# A minibinder for a Verrucomicrobiota 3D domain-containing protein

Target sequence, possibly one domain of the protein: MKLRVARLVTCATLSILFVGCAGRSLPEYEDPLPRSQFMVVRTTAYTHTESDHRPYRNSSAAGTTLDSGPVRSAAADWARWPAGTIFLILATGRLYQVDDYGWALSGRNTIDLYCPSSAEMNDWGVRRVTIQILKWGDPWKSYRILRPRREYAHVRRMLDEIHNFY

Starting binder sequence: PKAPKTPEEFEAAHQALLAEIRRRRDAGEDPDNETWASMVIVVAYAKKNGVDLPEVGRQIAEAFGN

A model of the two together, with the target as the first chain:
């Protein structure tokens, strides 16, 4: 899920609140895939009808609107695939732009693919596909978008990775 | 953008797409909805008609400067 969950890491030195915040663990960290124009990635699917408290697409984390355009949205860890990354799934011939992130995707080699219907989403399921990167997004633009949301642990993990990675 | 129906129309659409991507890159502009629609129809033709899709993708990536 792309839900952003706040962690009170800044209070780690002083109170029981830090213990309580640790009750929601980030997903298990995976080592990043080697950078390549072609990558085999784990993919999941989502649709706009899921209630996960995220704003609709034109309020996405990257501030872009792709529902009215021909390229579908994808969500990912922005340290691994920065916002603005364009990729092609070779098996389907379908184009995506990374324009969102989520708690469940942080630190993972998973890309969440927008599907316009629940039927397509359910048919997709979870599968590994070969993607071809057509354009890498700008990690520093991604960093600037993420930084105001650093109160969330999954956002801090991505910020730390971008800083160390690039 | 109009979906190509022949190999000649495809090649023309593909070259026009690459030129527009390069022009926008050089001007510091992101693709607009028309450019992305052109990408979709070029890629869809290649997939459907057995054109070398990874090579089409490589040319698009090159036009973006990647």
């Amino acid at each position: 899920m792309k839900l952003r969950v706040a962690r009170l890491v800044t209070c780690a030195t002083l109170s029981i609140l830090f213990v309580g915040c640790a009750g929601r663990s980030l997903p298990e960290y995976e080592d990043p895939l080697p950078r390549s124009q072609f990558m085999v990635v784990r993919t999941t699917a989502y649709t706009h009808t899921e209630s996960d408290h995220r704003p609709y697409r034109n309020s996405s984390a990257a501030g872009t609107t792709l529902d009215s355009g021909p390229v579908r949205s994808a969500a990912a860890d922005w340290a691994r695939w920065p916002a603005g990354t364009i990729f092609l799934i070779l098996a389907t011939g379908r184009l995506y732009q990374v324009d969102d992130y989520g708690w469940a995707l942080s630190g993972r080699n998973t890309i969440d693919l927008y599907c316009p219907s629940s039927a397509e989403m359910n048919d997709w399921g979870v599968r590994r596909v070969t993607i071809q990167i057509l354009k890498w997004g700008d990690p520093w633009k991604s960093y600037r978008i993420l930084r105001p949301r650093r109160e969330y642990a999954h956002v801090r993990r991505m910020l730390d990775e971008i800083h160390n990675f690039y | 953008p109009k979906a190509p129906k022949t190999p000649e129309e495809f090649e023309a659409a593909h070259q026009a797409l690459l030129a527009e991507i390069r022009r926008r890159r050089d001007a510091g502009e992101d693709p607009d909805n028309e450019t992305w629609a052109s990408m979709v129809i070029v890629v869809a033709y290649a997939k459907k008609n057995g054109v070398d899709l990874p090579e089409v993708g490589r040319q698009i990536a090159e036009a973006f400067g990647n």

The target site is largely nonpolar. Its strands present Phe38, Ile86, Leu88, Leu95 and Leu134 alongside Gln132 and Lys135, while loops supply Pro70, Val71 and Leu90 to Thr92. The 66-residue binder meets it mainly through helices 2 and 3.

All structures and effects on binding described here are computed, and none is measured. Each variant is compared with the parent, the best design up to that point. Changes are always in the binder, and target residues are labelled as such.

## Helix 3 and the target's strands

What does p.Gly57Asn/p.Phe64Leu do?

Prediction: Binding weakens greatly. In the parent, Gly57 grazes target Gln132 and Leu134, and Phe64 rests on target Ile86 and Lys135. The variant has no reliable bound structure. Crowding at 57 or loss of the ring at 64 could be responsible.

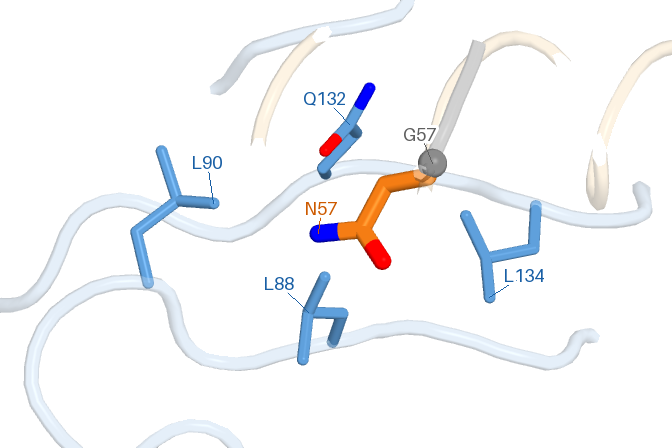
p.Gly57Asn on the parent's pose near target Leu88, Leu90, Gln132 and Leu134, with the old side chain gray, the new orange and target residues blue. These views use one predicted model apiece and draw its polar contacts as dashes; the discussion ignores those that don't recur across predictions.

Does p.Leu53Ile make a difference?

Prediction: It is very harmful. Leu53 sits against target Leu88 and Leu90, which isoleucine only brushes, and binder Val43 and Lys47 lose target Leu95 and Gly93, respectively. The isomers are similarly nonpolar, so shape probably matters here.

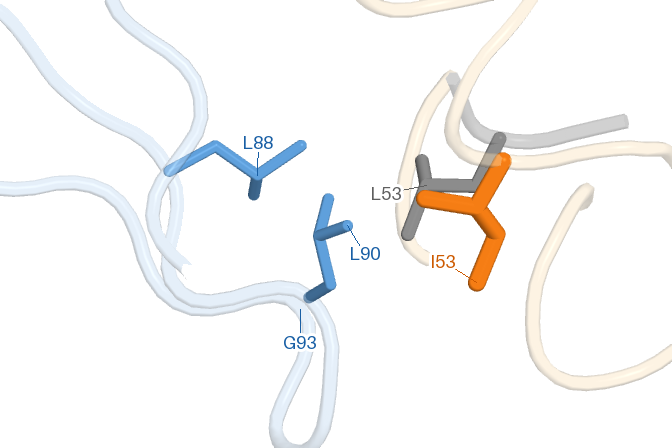
p.Leu53Ile beside target Leu88, Leu90 and Gly93.

How does p.Ile60Val/p.Phe64Gln fare?

Prediction: This variant binds far more weakly. It shortens the side chain on target Leu134 and puts a polar amide where a ring meets target Ile86 and Lys135. Either change might reduce nonpolar burial, but the binder's placement is too uncertain to tell.

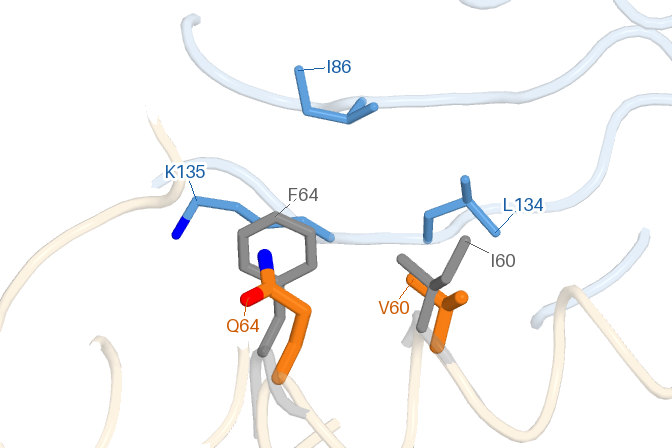
p.Ile60Val/p.Phe64Gln with target Ile86, Leu134 and Lys135.

## Around target Leu88 to Gly93

What follows from p.Lys47Trp?

Prediction: Binding is much weaker. Lys47, on helix 2, hydrogen-bonds to the backbone of target Ala91 and lies along target Thr92 and Gly93. With tryptophan, no convincing complex emerges, perhaps because its rigid double ring is too large for this spot.

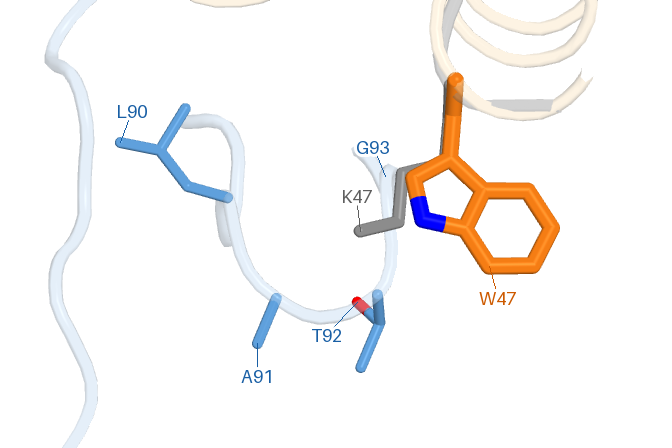
p.Lys47Trp on the parent's pose, with target Leu90 to Gly93.

What is the effect of p.Pro54Leu?

Prediction: The change does great harm. Leucine keeps this helix 3 position's contact with target Phe38 and its backbone hydrogen bond to target Gln132. However, positions 53 and 54 both lose target Leu90, and binder Val43 loses target Leu88. The larger side chain may shift how the helices sit.

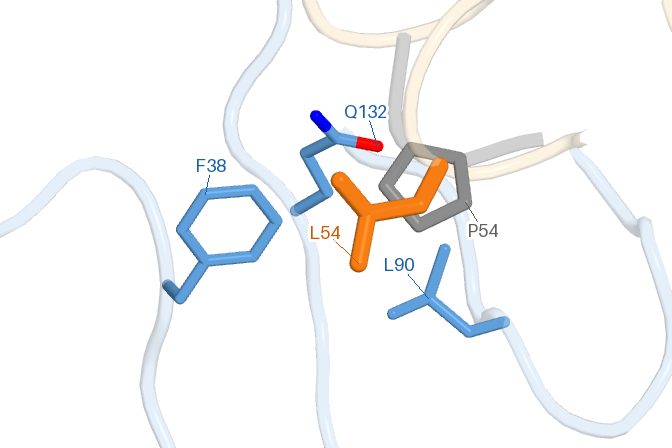
p.Pro54Leu among target Phe38, Leu90 and Gln132.

How does p.Val40Trp/p.Leu53Tyr compare with the parent?

Prediction: It binds much more weakly. Large rings replace Val40, which touches target Pro70 and Leu95, and Leu53, which touches target Leu88 and Leu90. Overfilling at either position is plausible, though there is no dependable structure to show it.

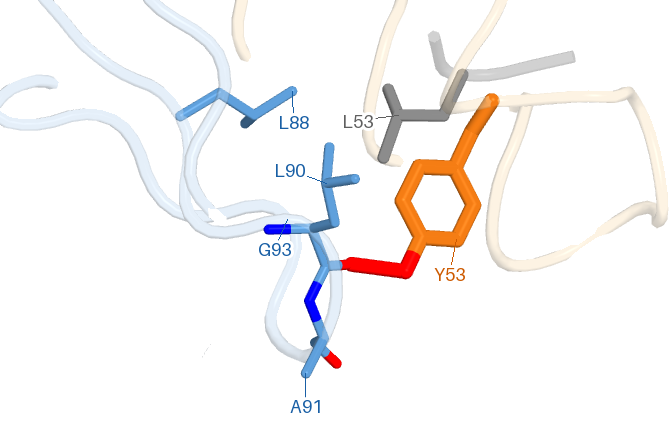
p.Leu53Tyr near target Leu88, Leu90, Ala91 and Gly93.

What happens with p.Lys47Gln?

Prediction: Binding weakens sharply. The shorter, neutral glutamine loses the hydrogen bond to target Ala91 and only skims that stretch. Binder Trp36 and Ala37 also lose target Pro70, and Val43 loses target Leu95, suggesting that helix 2 loosens along its length.

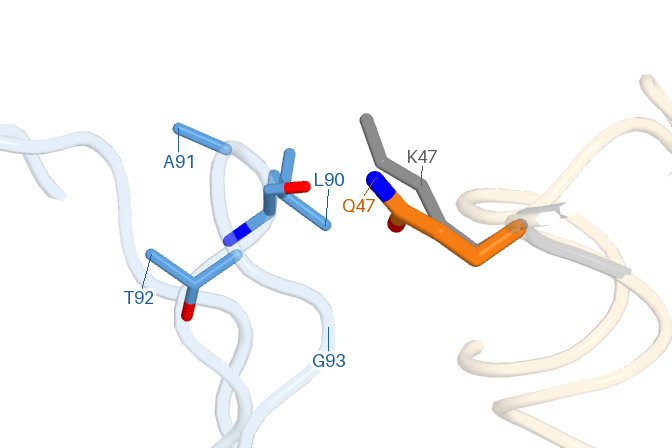
p.Lys47Gln by target Leu90 to Gly93, with the parent laid onto the variant's pose.

What about p.Glu34Asp/p.Lys47Phe?

Prediction: The pair strengthens binding, and this variant becomes the parent. Phe47 gives up lysine's hydrogen bond and lies against target Ala91, Thr92 and Gly93. A single flat ring may suit the backbone exposed around glycine. Position 34 has no steady target contact before or after, but its contribution cannot be excluded.

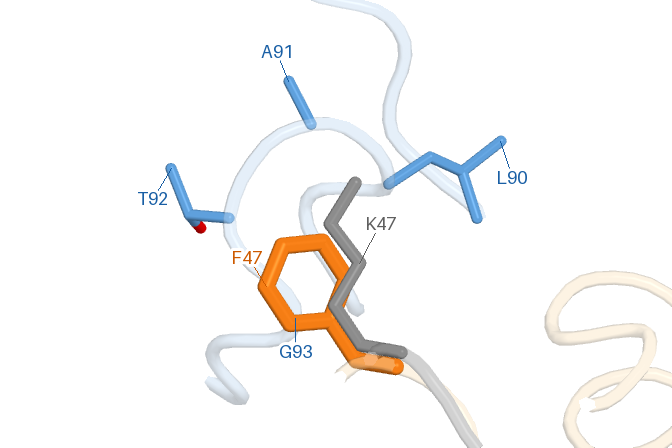
p.Lys47Phe with target Leu90, Ala91, Thr92 and Gly93.

How does this parent respond to p.Leu53Trp?

Prediction: The change is very harmful. Tryptophan keeps target Leu88 and Leu90 and also reaches target Gly93. Yet binder Pro54 loses target Phe38 and Leu90, and Val43 loses target Leu95. The bulky ring seems to gain its contact at its neighbours' expense.

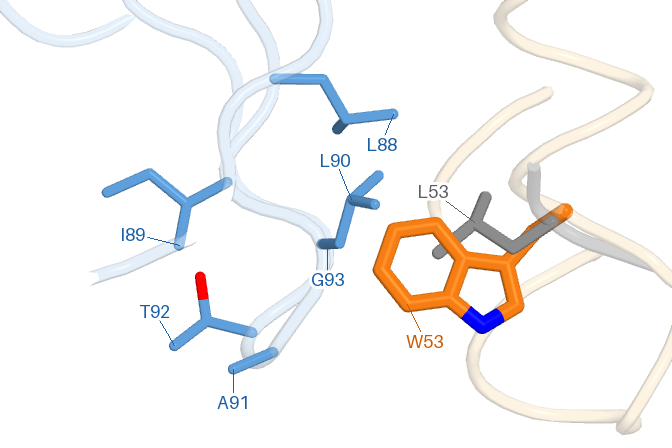
p.Leu53Trp by target Leu88 to Gly93, with the parent laid onto the variant's pose.

What comes of p.Phe47Glu/p.Ala61Met?

Prediction: Binding is far weaker, and the binder cannot be placed reliably. Glutamate replaces the ring on target Ala91 to Gly93 with a negative charge that backbone oxygens may repel. Methionine could also crowd the spot where Ala61 meets target Leu134.

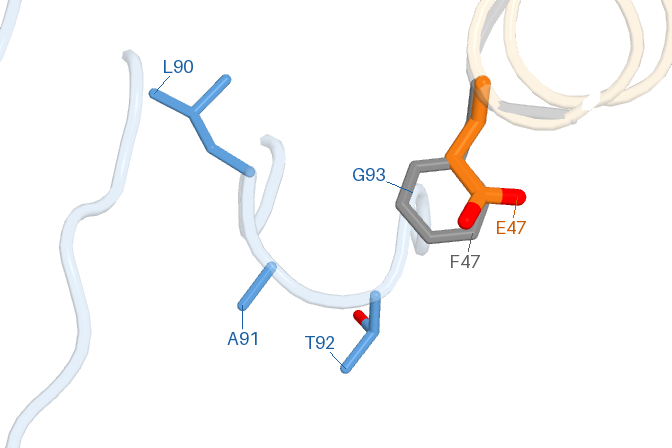
p.Phe47Glu on the parent's pose, beside target Leu90 to Gly93.

## Target Pro70, Ile86 and the strand surface

What does p.Trp36Phe do?

Prediction: This variant binds more tightly and becomes the parent. Trp36, on helix 2, contacts target Val71 and Ile86 in the outgoing parent. Phenylalanine keeps both and adds target Pro70, although binder Val40 loses target Leu95. The smaller ring probably fits this nonpolar patch more closely.

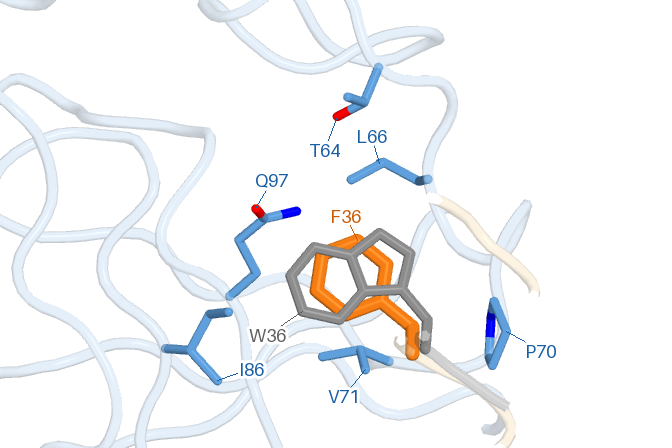
p.Trp36Phe among target Thr64, Leu66, Pro70, Val71, Ile86 and Gln97.

How does p.Pro54Asp/p.Asn66Gly fare?

Prediction: The pair is harmless, but is not carried forward. Like proline, Asp54 touches target Phe38 and Leu90 and hydrogen-bonds through its backbone to target Gln132. At the binder's tail, Gly66 loses asparagine's hydrogen bond to the target Leu134 backbone and its contact with target Lys135, so these appear dispensable here.

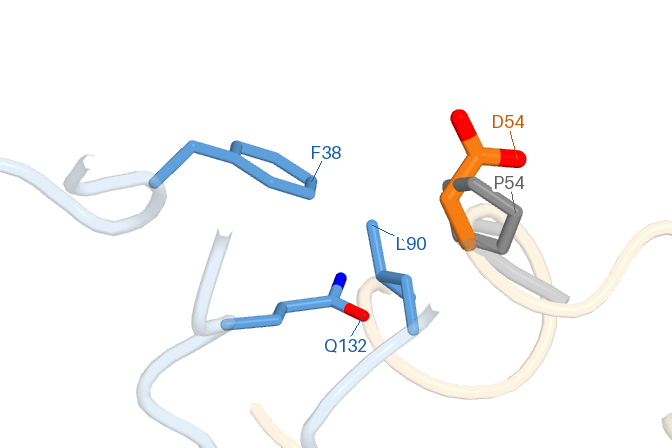
p.Pro54Asp with target Phe38, Leu90 and Gln132.

Does p.Phe36Met/p.Arg58Gln alter binding?

Prediction: Binding is about the same, and the parent stays. Met36 keeps target Val71 and Ile86 while trading target Pro70 for Gln97. On helix 3, Gln58 loses arginine's contact with target Phe38. Gains elsewhere may compensate: binder Asp30 forms a salt bridge with target Lys135, and Val40 regains target Leu95.

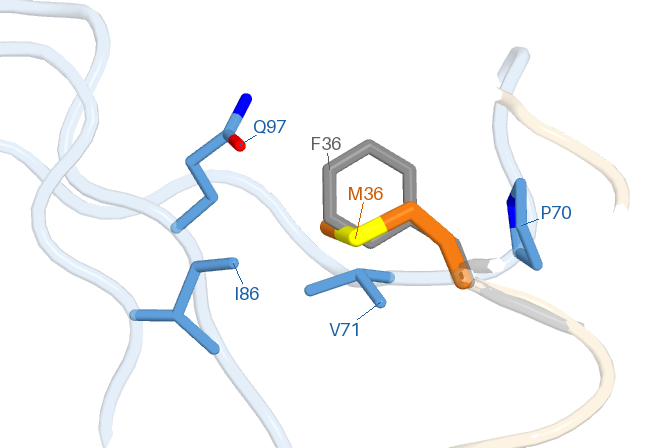
p.Phe36Met near target Pro70, Val71, Ile86 and Gln97.

What results from p.Phe36Leu/p.Phe47Lys?

Prediction: There is little net effect, so neither change is kept. Leu36 holds target Pro70 and Val71 but loses Ile86. Lys47 replaces ring packing with hydrogen bonds to the backbone of target Leu90 and Ala91, still lying along target Thr92 and Gly93. Binder Pro31 and Val40 pick up target Lys135 and Leu95, respectively. Lysine thus seems a workable alternative at 47.

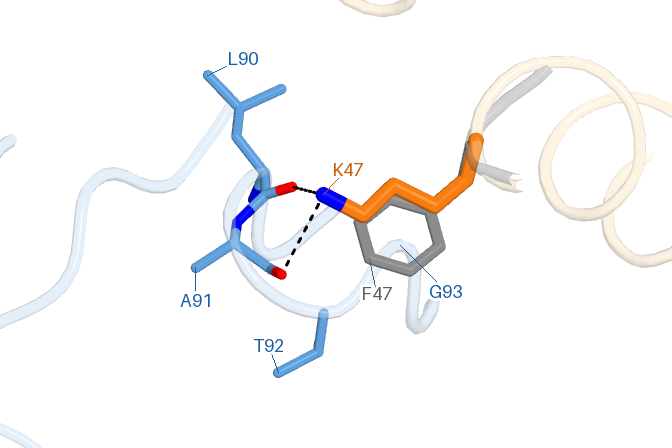
p.Phe47Lys beside target Leu90 to Gly93.

What is the effect of p.Phe64His?

Prediction: It is harmless, and the parent is retained. Histidine rests on target Lys135 as phenylalanine does, suggesting that a more polar ring can serve. Binder Asn66 loses its hydrogen bond to target Leu134, while Pro31 gains target Lys135 and Val40 gains target Leu95.

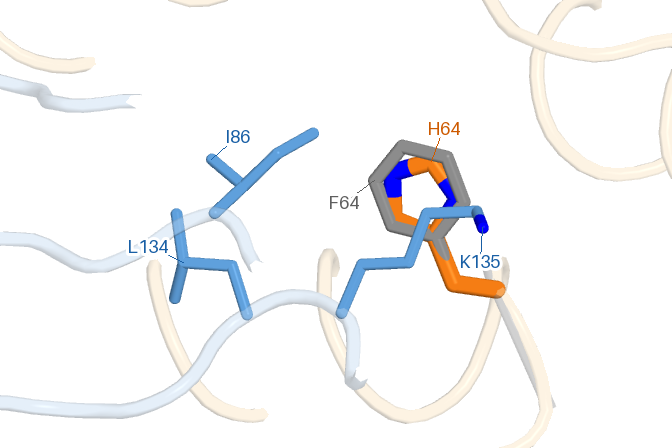
p.Phe64His with target Ile86, Leu134 and Lys135.

And p.Ala37Arg/p.Phe64Tyr?

Prediction: Binding weakens greatly, with no trustworthy bound arrangement. Arginine may be too large for the place where Ala37 meets target Pro70, and tyrosine adds a hydroxyl to the ring on target Lys135. Their effects cannot be separated.

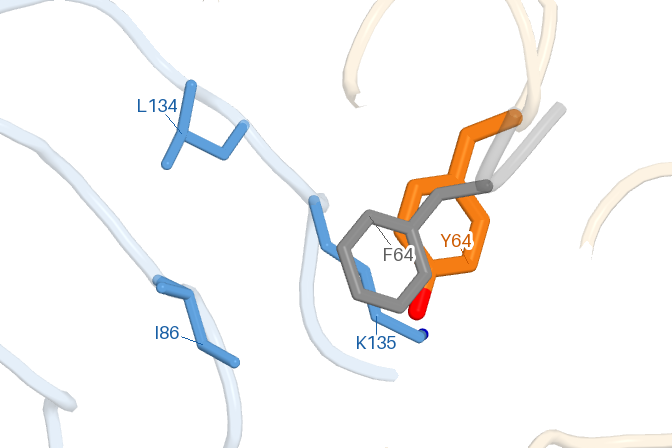
p.Phe64Tyr near target Ile86, Leu134 and Lys135.

How does p.Phe36His/p.Ala61Pro compare?

Prediction: It binds far more weakly, and its position on the target is unresolved. Histidine brings polarity to the ring that meets target Pro70, Val71 and Ile86. Proline may distort helix 3 where alanine touches target Leu134. Either could explain the loss.

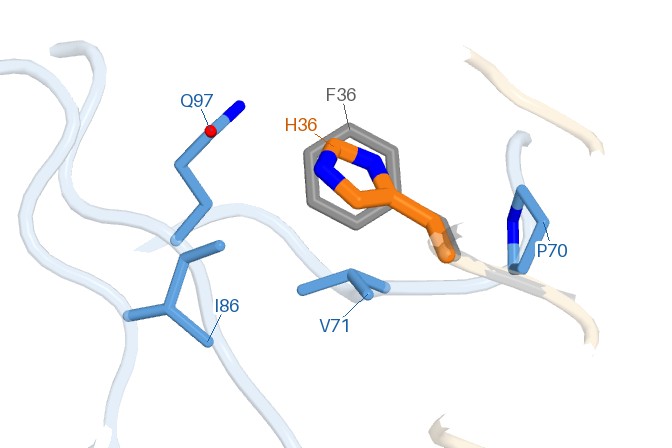
p.Phe36His among target Pro70, Val71, Ile86 and Gln97.

What happens with p.Pro31Leu/p.Ala37Gly?

Prediction: The pair weakens binding. Loop position 31 only grazes the target near Ile86 with either residue. Gly37 lacks the methyl that rests on target Pro70 and may make helix 2 less stable, though neither change is isolated. Binder Val43 loses target Gly93, while Val40 gains target Leu95.

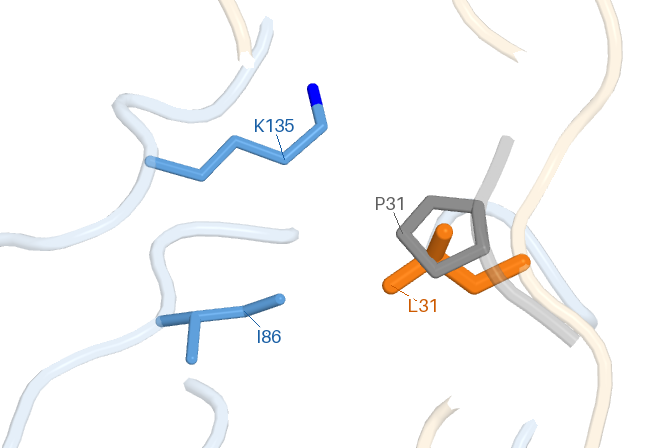
p.Pro31Leu beside target Ile86 and Lys135.

What does p.Val40Ala/p.Leu53Val do?

Prediction: Binding is essentially unchanged, and the parent stays. Ala40 still touches target Pro70, but Val53 only brushes target Leu88 and Leu90. Binder Met39 gains target Ile86, while Phe36, Val43 and Pro54 lose target Pro70, Gly93 and Leu90, respectively. The contacts do not explain why this pair is tolerated when isoleucine at 53 is not.

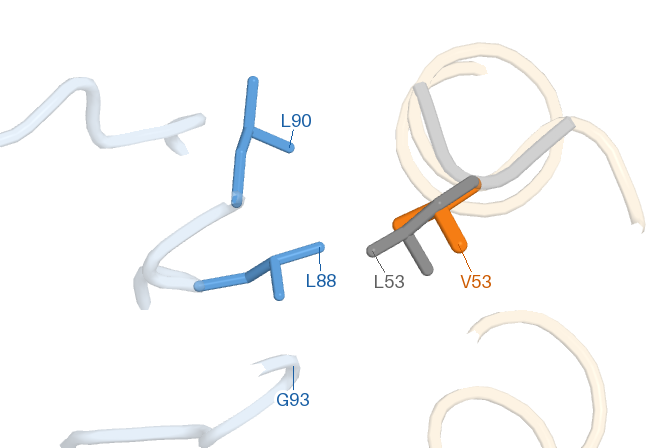
p.Leu53Val with target Leu88, Leu90 and Gly93.

## The whole interface

The best design carries p.Glu34Asp/p.Trp36Phe/p.Lys47Phe and is predicted to bind far more tightly than the start, with a confidently modelled interface.

Final binder sequence: PKAPKTPEEFEAAHQALLAEIRRRRDAGEDPDNDTFASMVIVVAYAFKNGVDLPEVGRQIAEAFGN

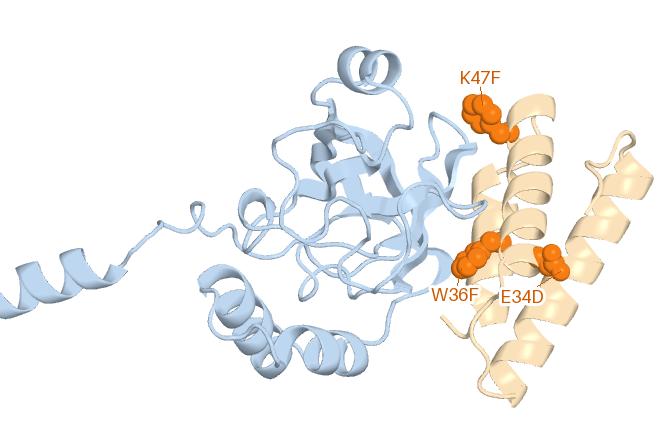
The final complex, with the target pale blue, the binder pale orange and side chains that differ from the start as orange spheres.

On binder helix 2, the predictions favor phenylalanine over tryptophan at 36, against target Pro70, Val71 and Ile86; methionine and leucine are tolerated in paired changes. At 47 they favor phenylalanine, introduced together with Asp34, or a hydrogen-bonding lysine against target Ala91 to Gly93. Small nonpolar Ala37, Val40 and Val43 line the face between.

On helix 3, they favor leucine at 53 against target Leu88 and Leu90, and a compact residue at 54 that preserves contact with target Phe38, Leu90 and Gln132. Ile60 and Ala61 cover target Leu134, and phenylalanine or histidine at 64 meets target Lys135.

The predictions argue against tryptophan or glutamine at 47, isoleucine or tryptophan at 53, and leucine at 54. Less certainly, since the evidence comes from paired changes, they discourage negative charge at 47, bulk at 37, 40, 57 or 61, and new glycine or proline within the contacting helices.